Student: An arginine stands out at one edge of this site, beside a patch of hydrophobic side chains. It belongs to the target, a DUF4180 domain-containing protein from Betaproteobacteria, and the binder is a minibinder of 66 residues.

The target sequence is: MEARLIEQHGIRIVHVSAVATPVRSRQDALDLMLGHGHRDLDGLAVDAACLHPDFLVLRTGVAGELLQMFVNYHLRLAIIGDFRAVASGPLHDFIVESNRGSQVAFVADLDAALARLMPLD

The starting design is: DALEELIRRFERAFDDPEFRAALRRILRRWEARGPNDNDDDVEDYIAIVRIWLRLYFARILRARRR

A model of the two together, with the target as the first chain:
Amino acid sequence: MEARLIEQHGIRIVHVSAVATPVRSRQDALDLMLGHGHRDLDGLAVDAACLHPDFLVLRTGVAGELLQMFVNYHLRLAIIGDFRAVASGPLHDFIVESNRGSQVAFVADLDAALARLMPLD
Amino acid sequence: DALEELIRRFERAFDDPEFRAALRRILRRWEARGPNDNDDDVEDYIAIVRIWLRLYFARILRARRR
Repeated sequence: MEARLIEQHGIRIVHVSAVATPVRSRQDALDLMLGHGHRDLDGLAVDAACLHPDFLVLRTGVAGELLQMFVNYHLRLAIIGDFRAVASGPLHDFIVESNRGSQVAFVADLDAALARLMPLD
Repeated sequence: DALEELIRRFERAFDDPEFRAALRRILRRWEARGPNDNDDDVEDYIAIVRIWLRLYFARILRARRR
């Protein structure tokens, strides 16, 4: 796992840029959230390549399981990837609605991820 | 008693303006796509609704443990 702590304005975010196994199972999600060893986090910024492709196939339930675990652990999530090709359909609608909230965001780069995960102050 | 608590949690989900607004927008987008022969898309939209409900109840349960 390639992960680094980013701390700004009292907010602690871990950026995960690589994992040994694409995150799919409940145990993979625990390793993602806890396996880097950093504590007292407000959220994670995760490169989309770290997620199993089934995460983006909503009917598999993978996204629901992962996101519920982030809620349970008080962690916000930003997924970094190129979502421009997702122009319509259920995944697009999910991304649009997710980006209206604060629990999970789909963004293009780390700077955008940090903007979503940190207070505006 | 457990059943009554579950009913109250469900009713709170419908009373949450942000939750209702998000669900309404998703369902309106689904309806606007018109007749859809793709069963996978239908299952995916159902999954979106299940995700929103799942996250809402997870937040409620998390808050009660504090």

How do they meet?

Tutor: All the structures and outcomes here are computed predictions, with no laboratory measurement behind them. That arginine is the target's Arg59, and it forms salt bridges with the binder's Asp40 and Asp44. The binder's third helix runs from there across the target's Leu58, Pro90 and Phe94 toward Val71 and His74. Its second helix faces the target's Asp93, Glu97 and Arg100.

Student: The first trial puts valine in place of the binder's Ala47. What happens?

Tutor: Predicted binding is sharply reduced. Both side chains rest against the target's Leu58, but the binder's Asp44 loses its packing against the target's Arg59, and its Leu55 leaves the target's Gln68. A branched side chain may be too bulky here, nudging the helix out of position.

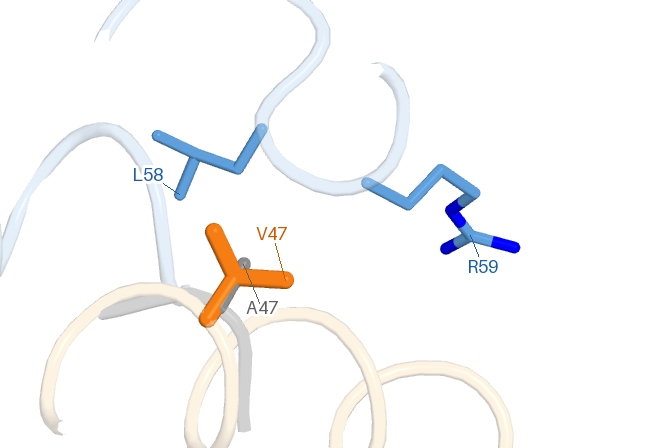
Valine in place of the binder's Ala47 near the target's Leu58 and Arg59, with the old side chain gray, the new one orange and target residues blue. Here and below, any dashes link polar atoms that lie close in one sampled model; the text counts only contacts that most of the models share.

Student: What about leucine in place of the binder's Arg29?

Tutor: That leaves predicted binding about unchanged. The arginine forms a salt bridge with the target's Asp93 and touches Val96, but also lies near the positive Arg100. Leucine keeps only a contact with Asp93, so losing an attraction and a repulsion may roughly cancel.

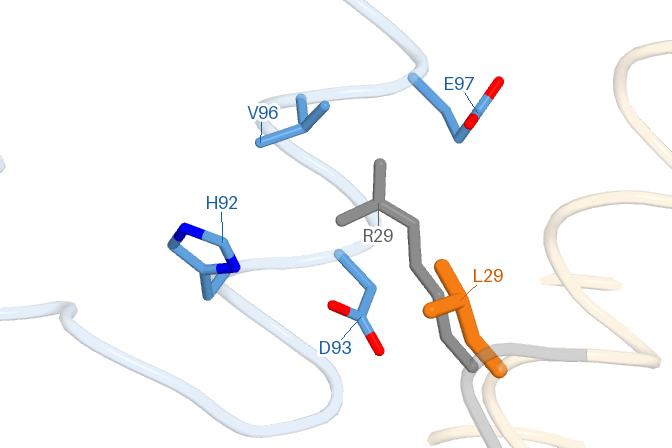
Leucine in place of the binder's Arg29, with the target's His92, Asp93, Val96 and Glu97.

Student: And lysine in place of the binder's Asp44, together with leucine in place of its Arg59?

Tutor: The predicted effect is strongly negative, and the binder has no reliable placement on the target. Asp44 normally pairs with the target's Arg59 and hydrogen-bonds to its backbone, while the binder's own Arg59 lies against the target's Val71. Lysine facing arginine is a plausible cause, though the replacements cannot be separated.

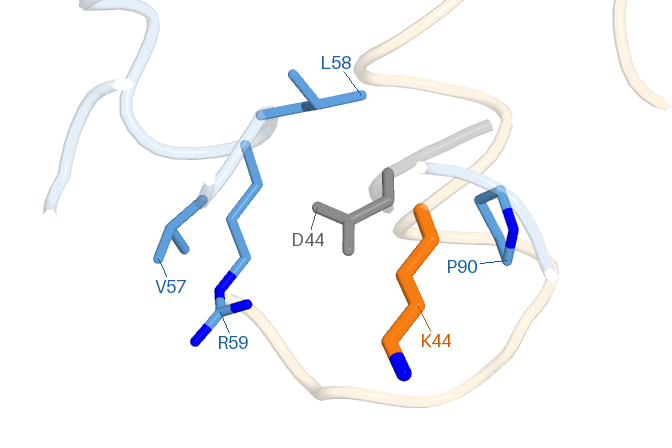
Lysine in place of the binder's Asp44, with the target's Val57, Leu58, Arg59 and Pro90.

Student: How does glutamate in place of both the binder's Arg54 and Arg62 fare?

Tutor: Predicted binding is reduced. Arg54 has a salt bridge to the target's Glu65 and a hydrogen bond to Gln68, whereas glutamate only grazes Gln68. At position 62, a hydrogen bond to the backbone of the target's Val71 gives way to one with His74. Either loss could contribute.

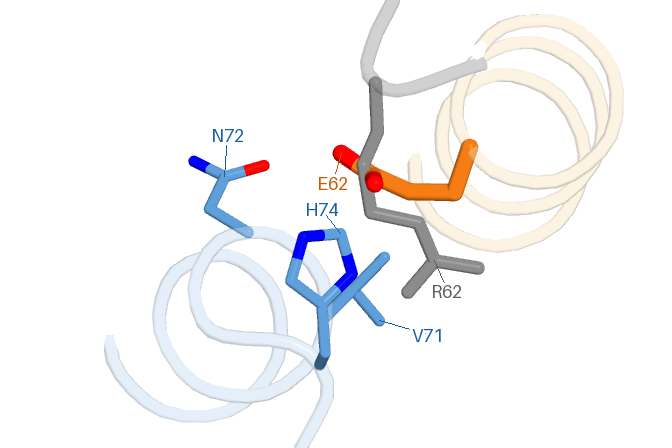
Glutamate in place of the binder's Arg62, with the target's Val71, Asn72 and His74.

Student: What does threonine in place of the binder's Ala22 do?

Tutor: Predicted binding stays essentially unchanged. Like alanine, threonine hardly reaches the target's Glu97. The binder's Ile26 and Leu55 each lose a contact, at no evident cost.

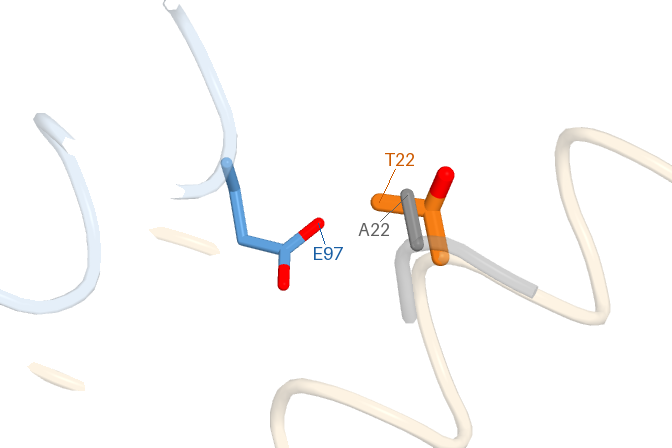
Threonine in place of the binder's Ala22, with the target's Glu97.

Student: Suppose asparagine goes in place of the binder's Arg54.

Tutor: The predicted effect is negative. Short and neutral, asparagine gives up the salt bridge to the target's Glu65 and the hydrogen bond to Gln68, which it just brushes. With this replacement made alone, the result suggests that arginine's reach and charge are useful here.

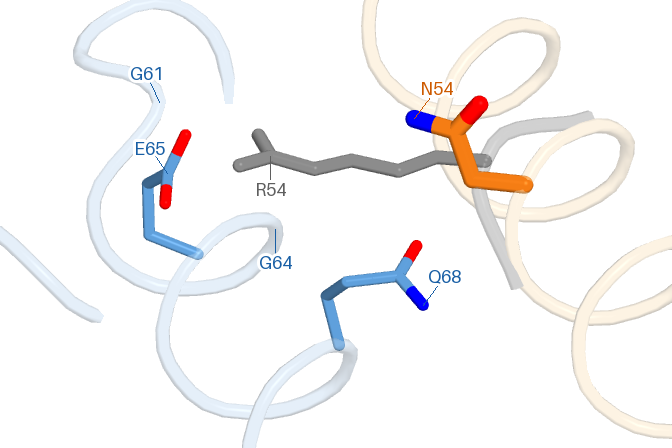
Asparagine in place of the binder's Arg54, with the target's Gly61, Gly64, Glu65 and Gln68.

Student: How about valine in place of the binder's Ile51?

Tutor: Here predicted binding is reduced. Valine is one carbon smaller, yet sits against the same target residues, Gly64 and Phe94, so the contacts do not explain the drop.

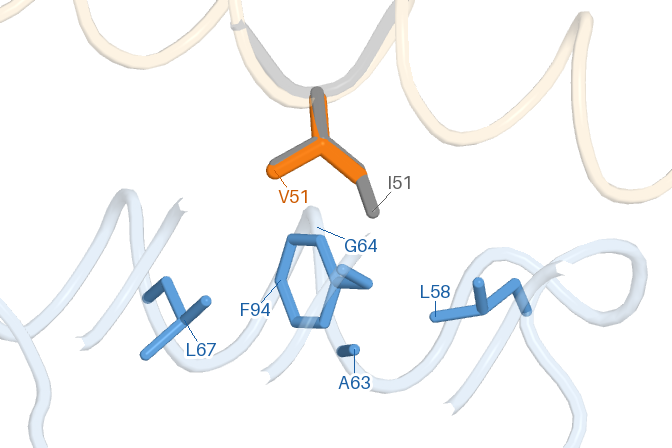
Valine in place of the binder's Ile51, with the target's Leu58, Ala63, Gly64, Leu67 and Phe94.

Student: What follows from glutamate in place of the binder's Ile26 and leucine in place of its Arg62?

Tutor: The pair has a negative predicted effect. Ile26 leans on the target's Glu97, but glutamate makes no lasting contact, perhaps because like charges repel. The neighbouring Arg25 also loses packing against the target. Leucine touches the target's Val71, Asn72 and His74, but cannot donate arginine's hydrogen bond. Neither replacement can be singled out.

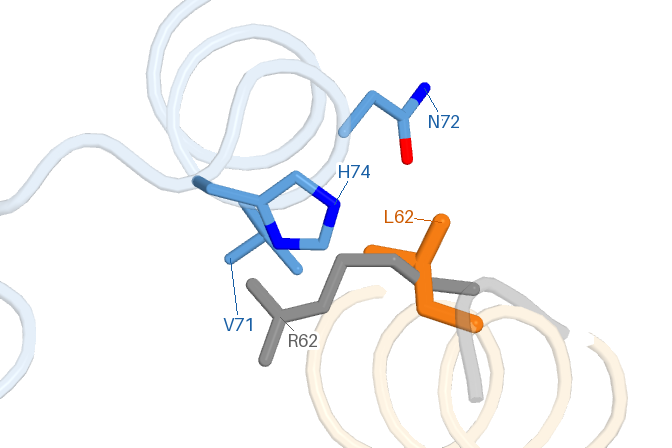
Leucine in place of the binder's Arg62, with the target's Val71, Asn72 and His74.

Student: And glutamine in place of the binder's Glu43?

Tutor: Predicted binding is more or less unchanged. Both residues lie along the target's Arg59 without forming a salt bridge, so this particular charge seems dispensable. The starting design remains the best design so far.

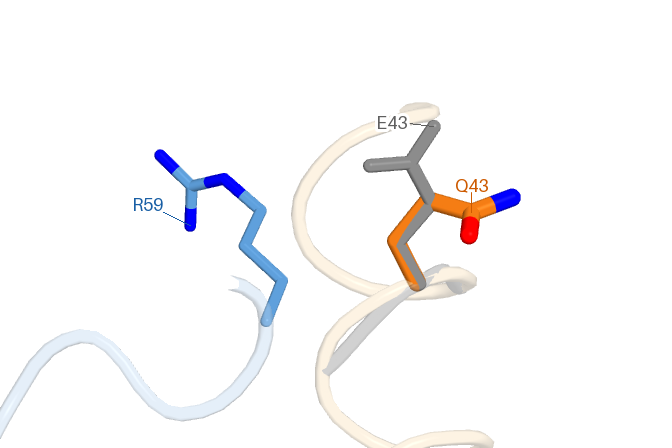
Glutamine in place of the binder's Glu43, with the target's Arg59.

Student: What if lysine goes in place of the binder's Arg25, with valine in place of its Ile51?

Tutor: There is a large reduction in predicted binding. Lysine still touches the target's Glu97 but loses arginine's salt bridge to it, while valine again meets Gly64 and Phe94. The drop exceeds that from valine alone, which suggests that lysine is a poor substitute despite its matching charge.

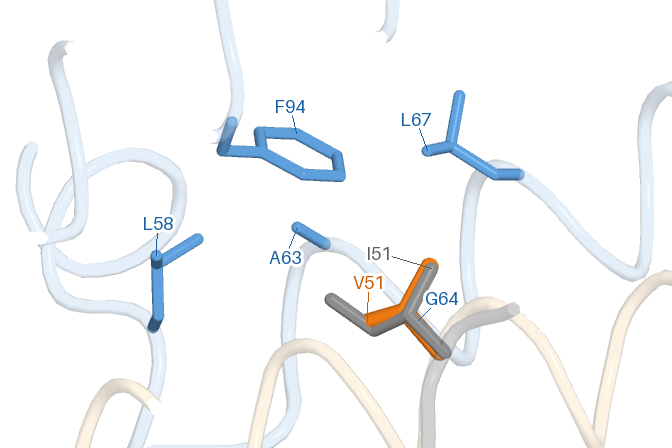
Valine in place of the binder's Ile51, with the target's Leu58, Ala63, Gly64, Leu67 and Phe94.

Student: What comes of glutamate in place of the binder's Asp41 and phenylalanine in place of its Trp52?

Tutor: Predicted binding is improved, and this becomes the best design so far, with both replacements carried forward. Glutamate keeps the contact with the target's Pro90, and phenylalanine keeps those with Phe94 and Glu97. The binder's Ala22 now settles against Glu97, while its Asp44 leaves Leu58. A smaller ring might let the helices seat differently, but neither replacement earns the credit alone.

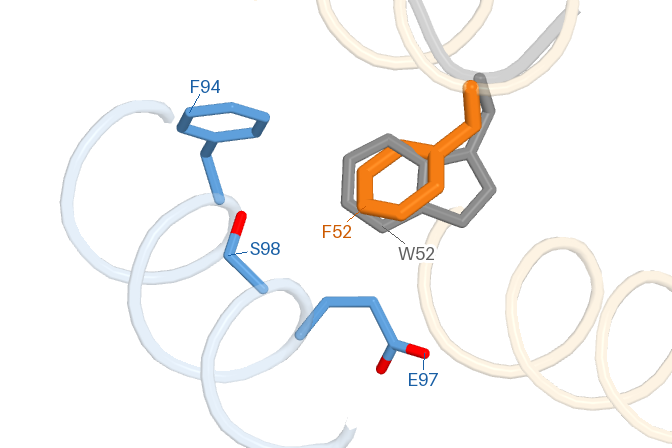
Phenylalanine in place of the binder's Trp52, with the target's Phe94, Glu97 and Ser98.

Student: On that design, what about threonine in place of the binder's Ile51 and glutamine in place of its Arg59?

Tutor: Together they have a negative predicted effect. Threonine still meets the target's Gly64 and Phe94, and glutamine still meets Val71. Elsewhere, the binder's Arg54 loses its salt bridge to the target's Glu65, and its Ala22 comes away from Glu97.

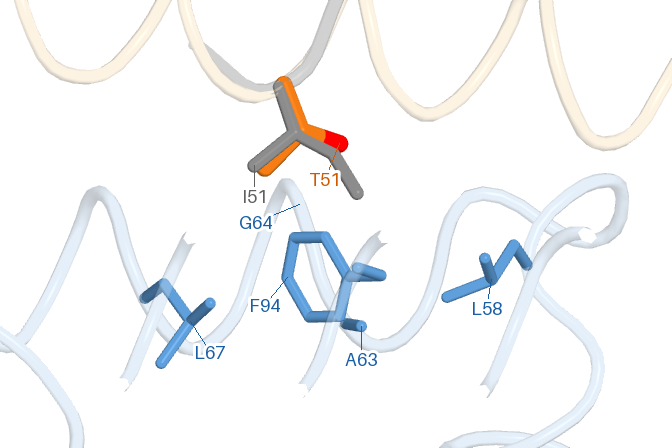
Threonine in place of the binder's Ile51, with the target's Leu58, Ala63, Gly64, Leu67 and Phe94.

Student: And threonine in place of the binder's Ile51 by itself?

Tutor: Predicted binding is about unchanged, and threonine is not kept. It retains isoleucine's contacts, and the Arg54 salt bridge disappears again, so that loss is tolerable here. This points to the glutamine as the previous trial's problem. Threonine is about valine's size, so size alone cannot explain position 51, although the two are tried in different designs.

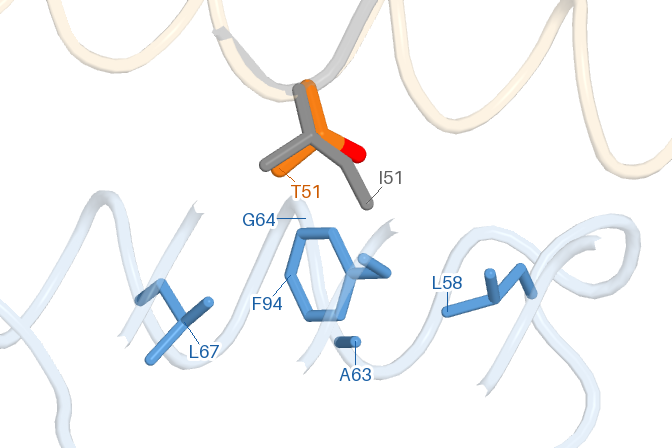
Threonine in place of the binder's Ile51, with the target's Leu58, Ala63, Gly64, Leu67 and Phe94.

Student: How does isoleucine in place of the binder's Arg29 turn out?

Tutor: It reduces predicted binding. In the best design so far, Arg29 forms its salt bridge with the target's Glu97, and isoleucine only touches Asp93. Leucine is tolerated in the starting design, where arginine also lies near the target's Arg100, so the value of this charge may depend on its surroundings. Isoleucine's poorer fit to a helix could also matter.

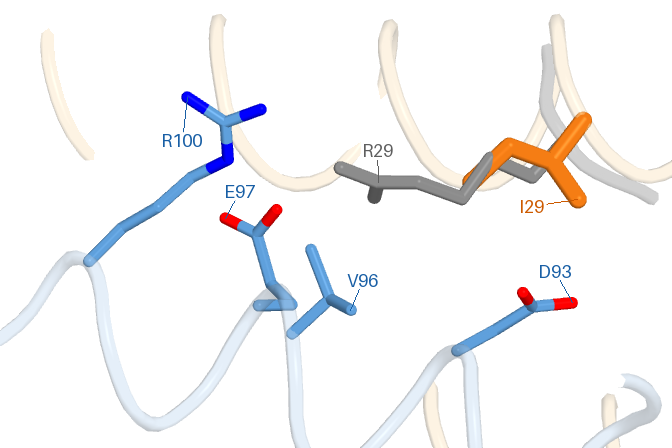
Isoleucine in place of the binder's Arg29, with the target's Asp93, Val96, Glu97 and Arg100.

Student: What about tyrosine in place of the binder's Leu55?

Tutor: The predicted effect is negative. Leucine nestles against the target's Leu67 and Gln68, whereas tyrosine reaches to Val71 and Gln103. The binder's Ala58 and Arg62 both lose packing against Val71, as though the ring crowds them out.

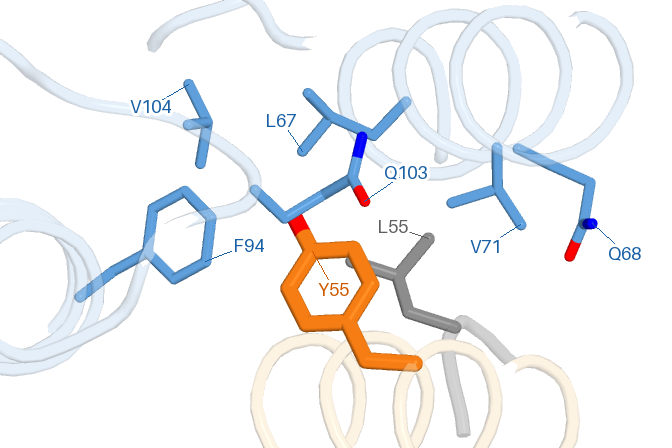
Tyrosine in place of the binder's Leu55, with the target's Leu67, Gln68, Val71, Phe94, Gln103 and Val104.

Student: And proline in place of the binder's Asp15, with glutamine in place of its Arg59?

Tutor: Predicted binding is reduced. Position 15 lies in a loop and holds no steady contact with the target either way. Glutamine keeps the contact with the target's Val71, while the binder's Ala22 slips off Glu97. Both trials with this glutamine fare worse, casting suspicion on it, though the contacts give no clear reason and proline may contribute.

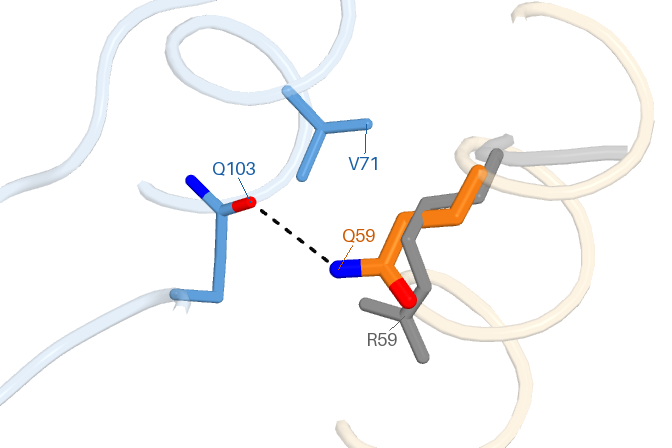
Glutamine in place of the binder's Arg59, with the target's Val71 and Gln103.

Student: What happens with asparagine in place of the binder's Asp44?

Tutor: This has a negative predicted effect. Asparagine preserves the hydrogen bond to the backbone of the target's Arg59 and the packing against Arg59 and Pro90, but loses the salt bridge. With shape nearly constant, the negative charge appears to be what counts.

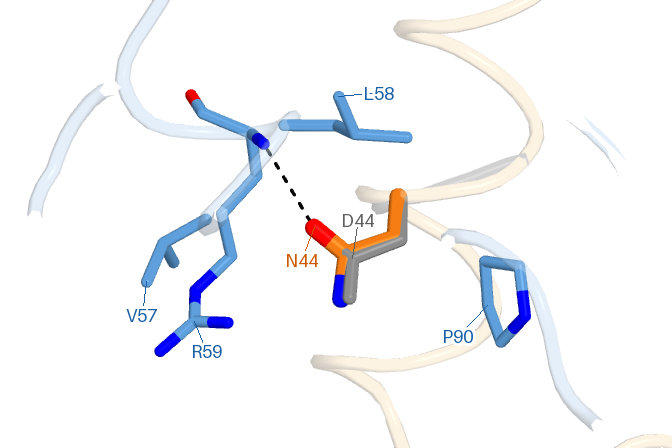
Asparagine in place of the binder's Asp44, with the target's Val57, Leu58, Arg59 and Pro90.

Student: And phenylalanine in place of the binder's Ala22?

Tutor: Predicted binding is improved, and the replacement is kept. Like alanine, the ring lies against the target's Glu97, probably covering more of it. The binder's Arg29 regains its salt bridge to Asp93, Asp44 returns to Leu58, and Phe52 adds Ser98. Some contacts go, including Ile26 with Glu97 and Arg54's hydrogen bond to Gln68, so the gain may reflect a broader resettling.

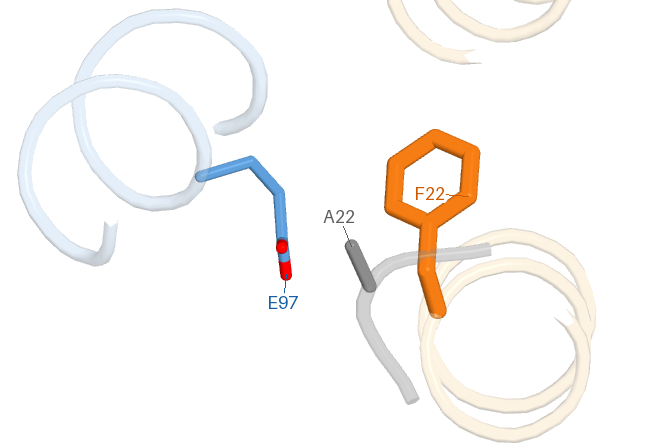
Phenylalanine in place of the binder's Ala22, with the target's Glu97.

Student: Which design comes out best overall?

Tutor: The one carrying Phe22, Glu41 and Phe52. Its interface is confidently modelled, and its predicted binding is improved over the start.

Its sequence is: DALEELIRRFERAFDDPEFRAFLRRILRRWEARGPNDNDDEVEDYIAIVRIFLRLYFARILRARRR

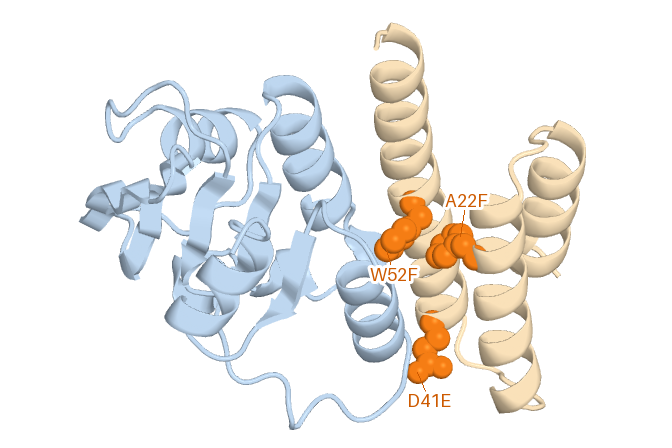
The final complex, with the target pale blue, the binder pale orange and side chains that differ from the start as orange spheres.

Student: So what does this target want from a binder?

Tutor: The predictions favor a hydrophobic centre flanked by matched charges. On the binder, Ile48, Ile51 and Phe52 cover the target's Phe94, with a small Ala47 against Leu58 and leucine preferred to tyrosine at 55. Asp44 supplies a negative charge for the target's Arg59, alongside Asp40, while Glu43 can be neutral. Arg25 and Arg29 face the target's acidic Glu97 and Asp93, Arg54 reaches Glu65, and a large ring at 22 suits the surface by Glu97.

The predictions argue against valine at binder positions 47 and 51, removing the charge at 44, and short or acidic side chains at 54. Lysine at 25 and glutamine at 59 also look unfavorable, though they appear only in combinations. Even a replacement that keeps its own contacts can lower predicted binding, so the rest of the interface always deserves a look.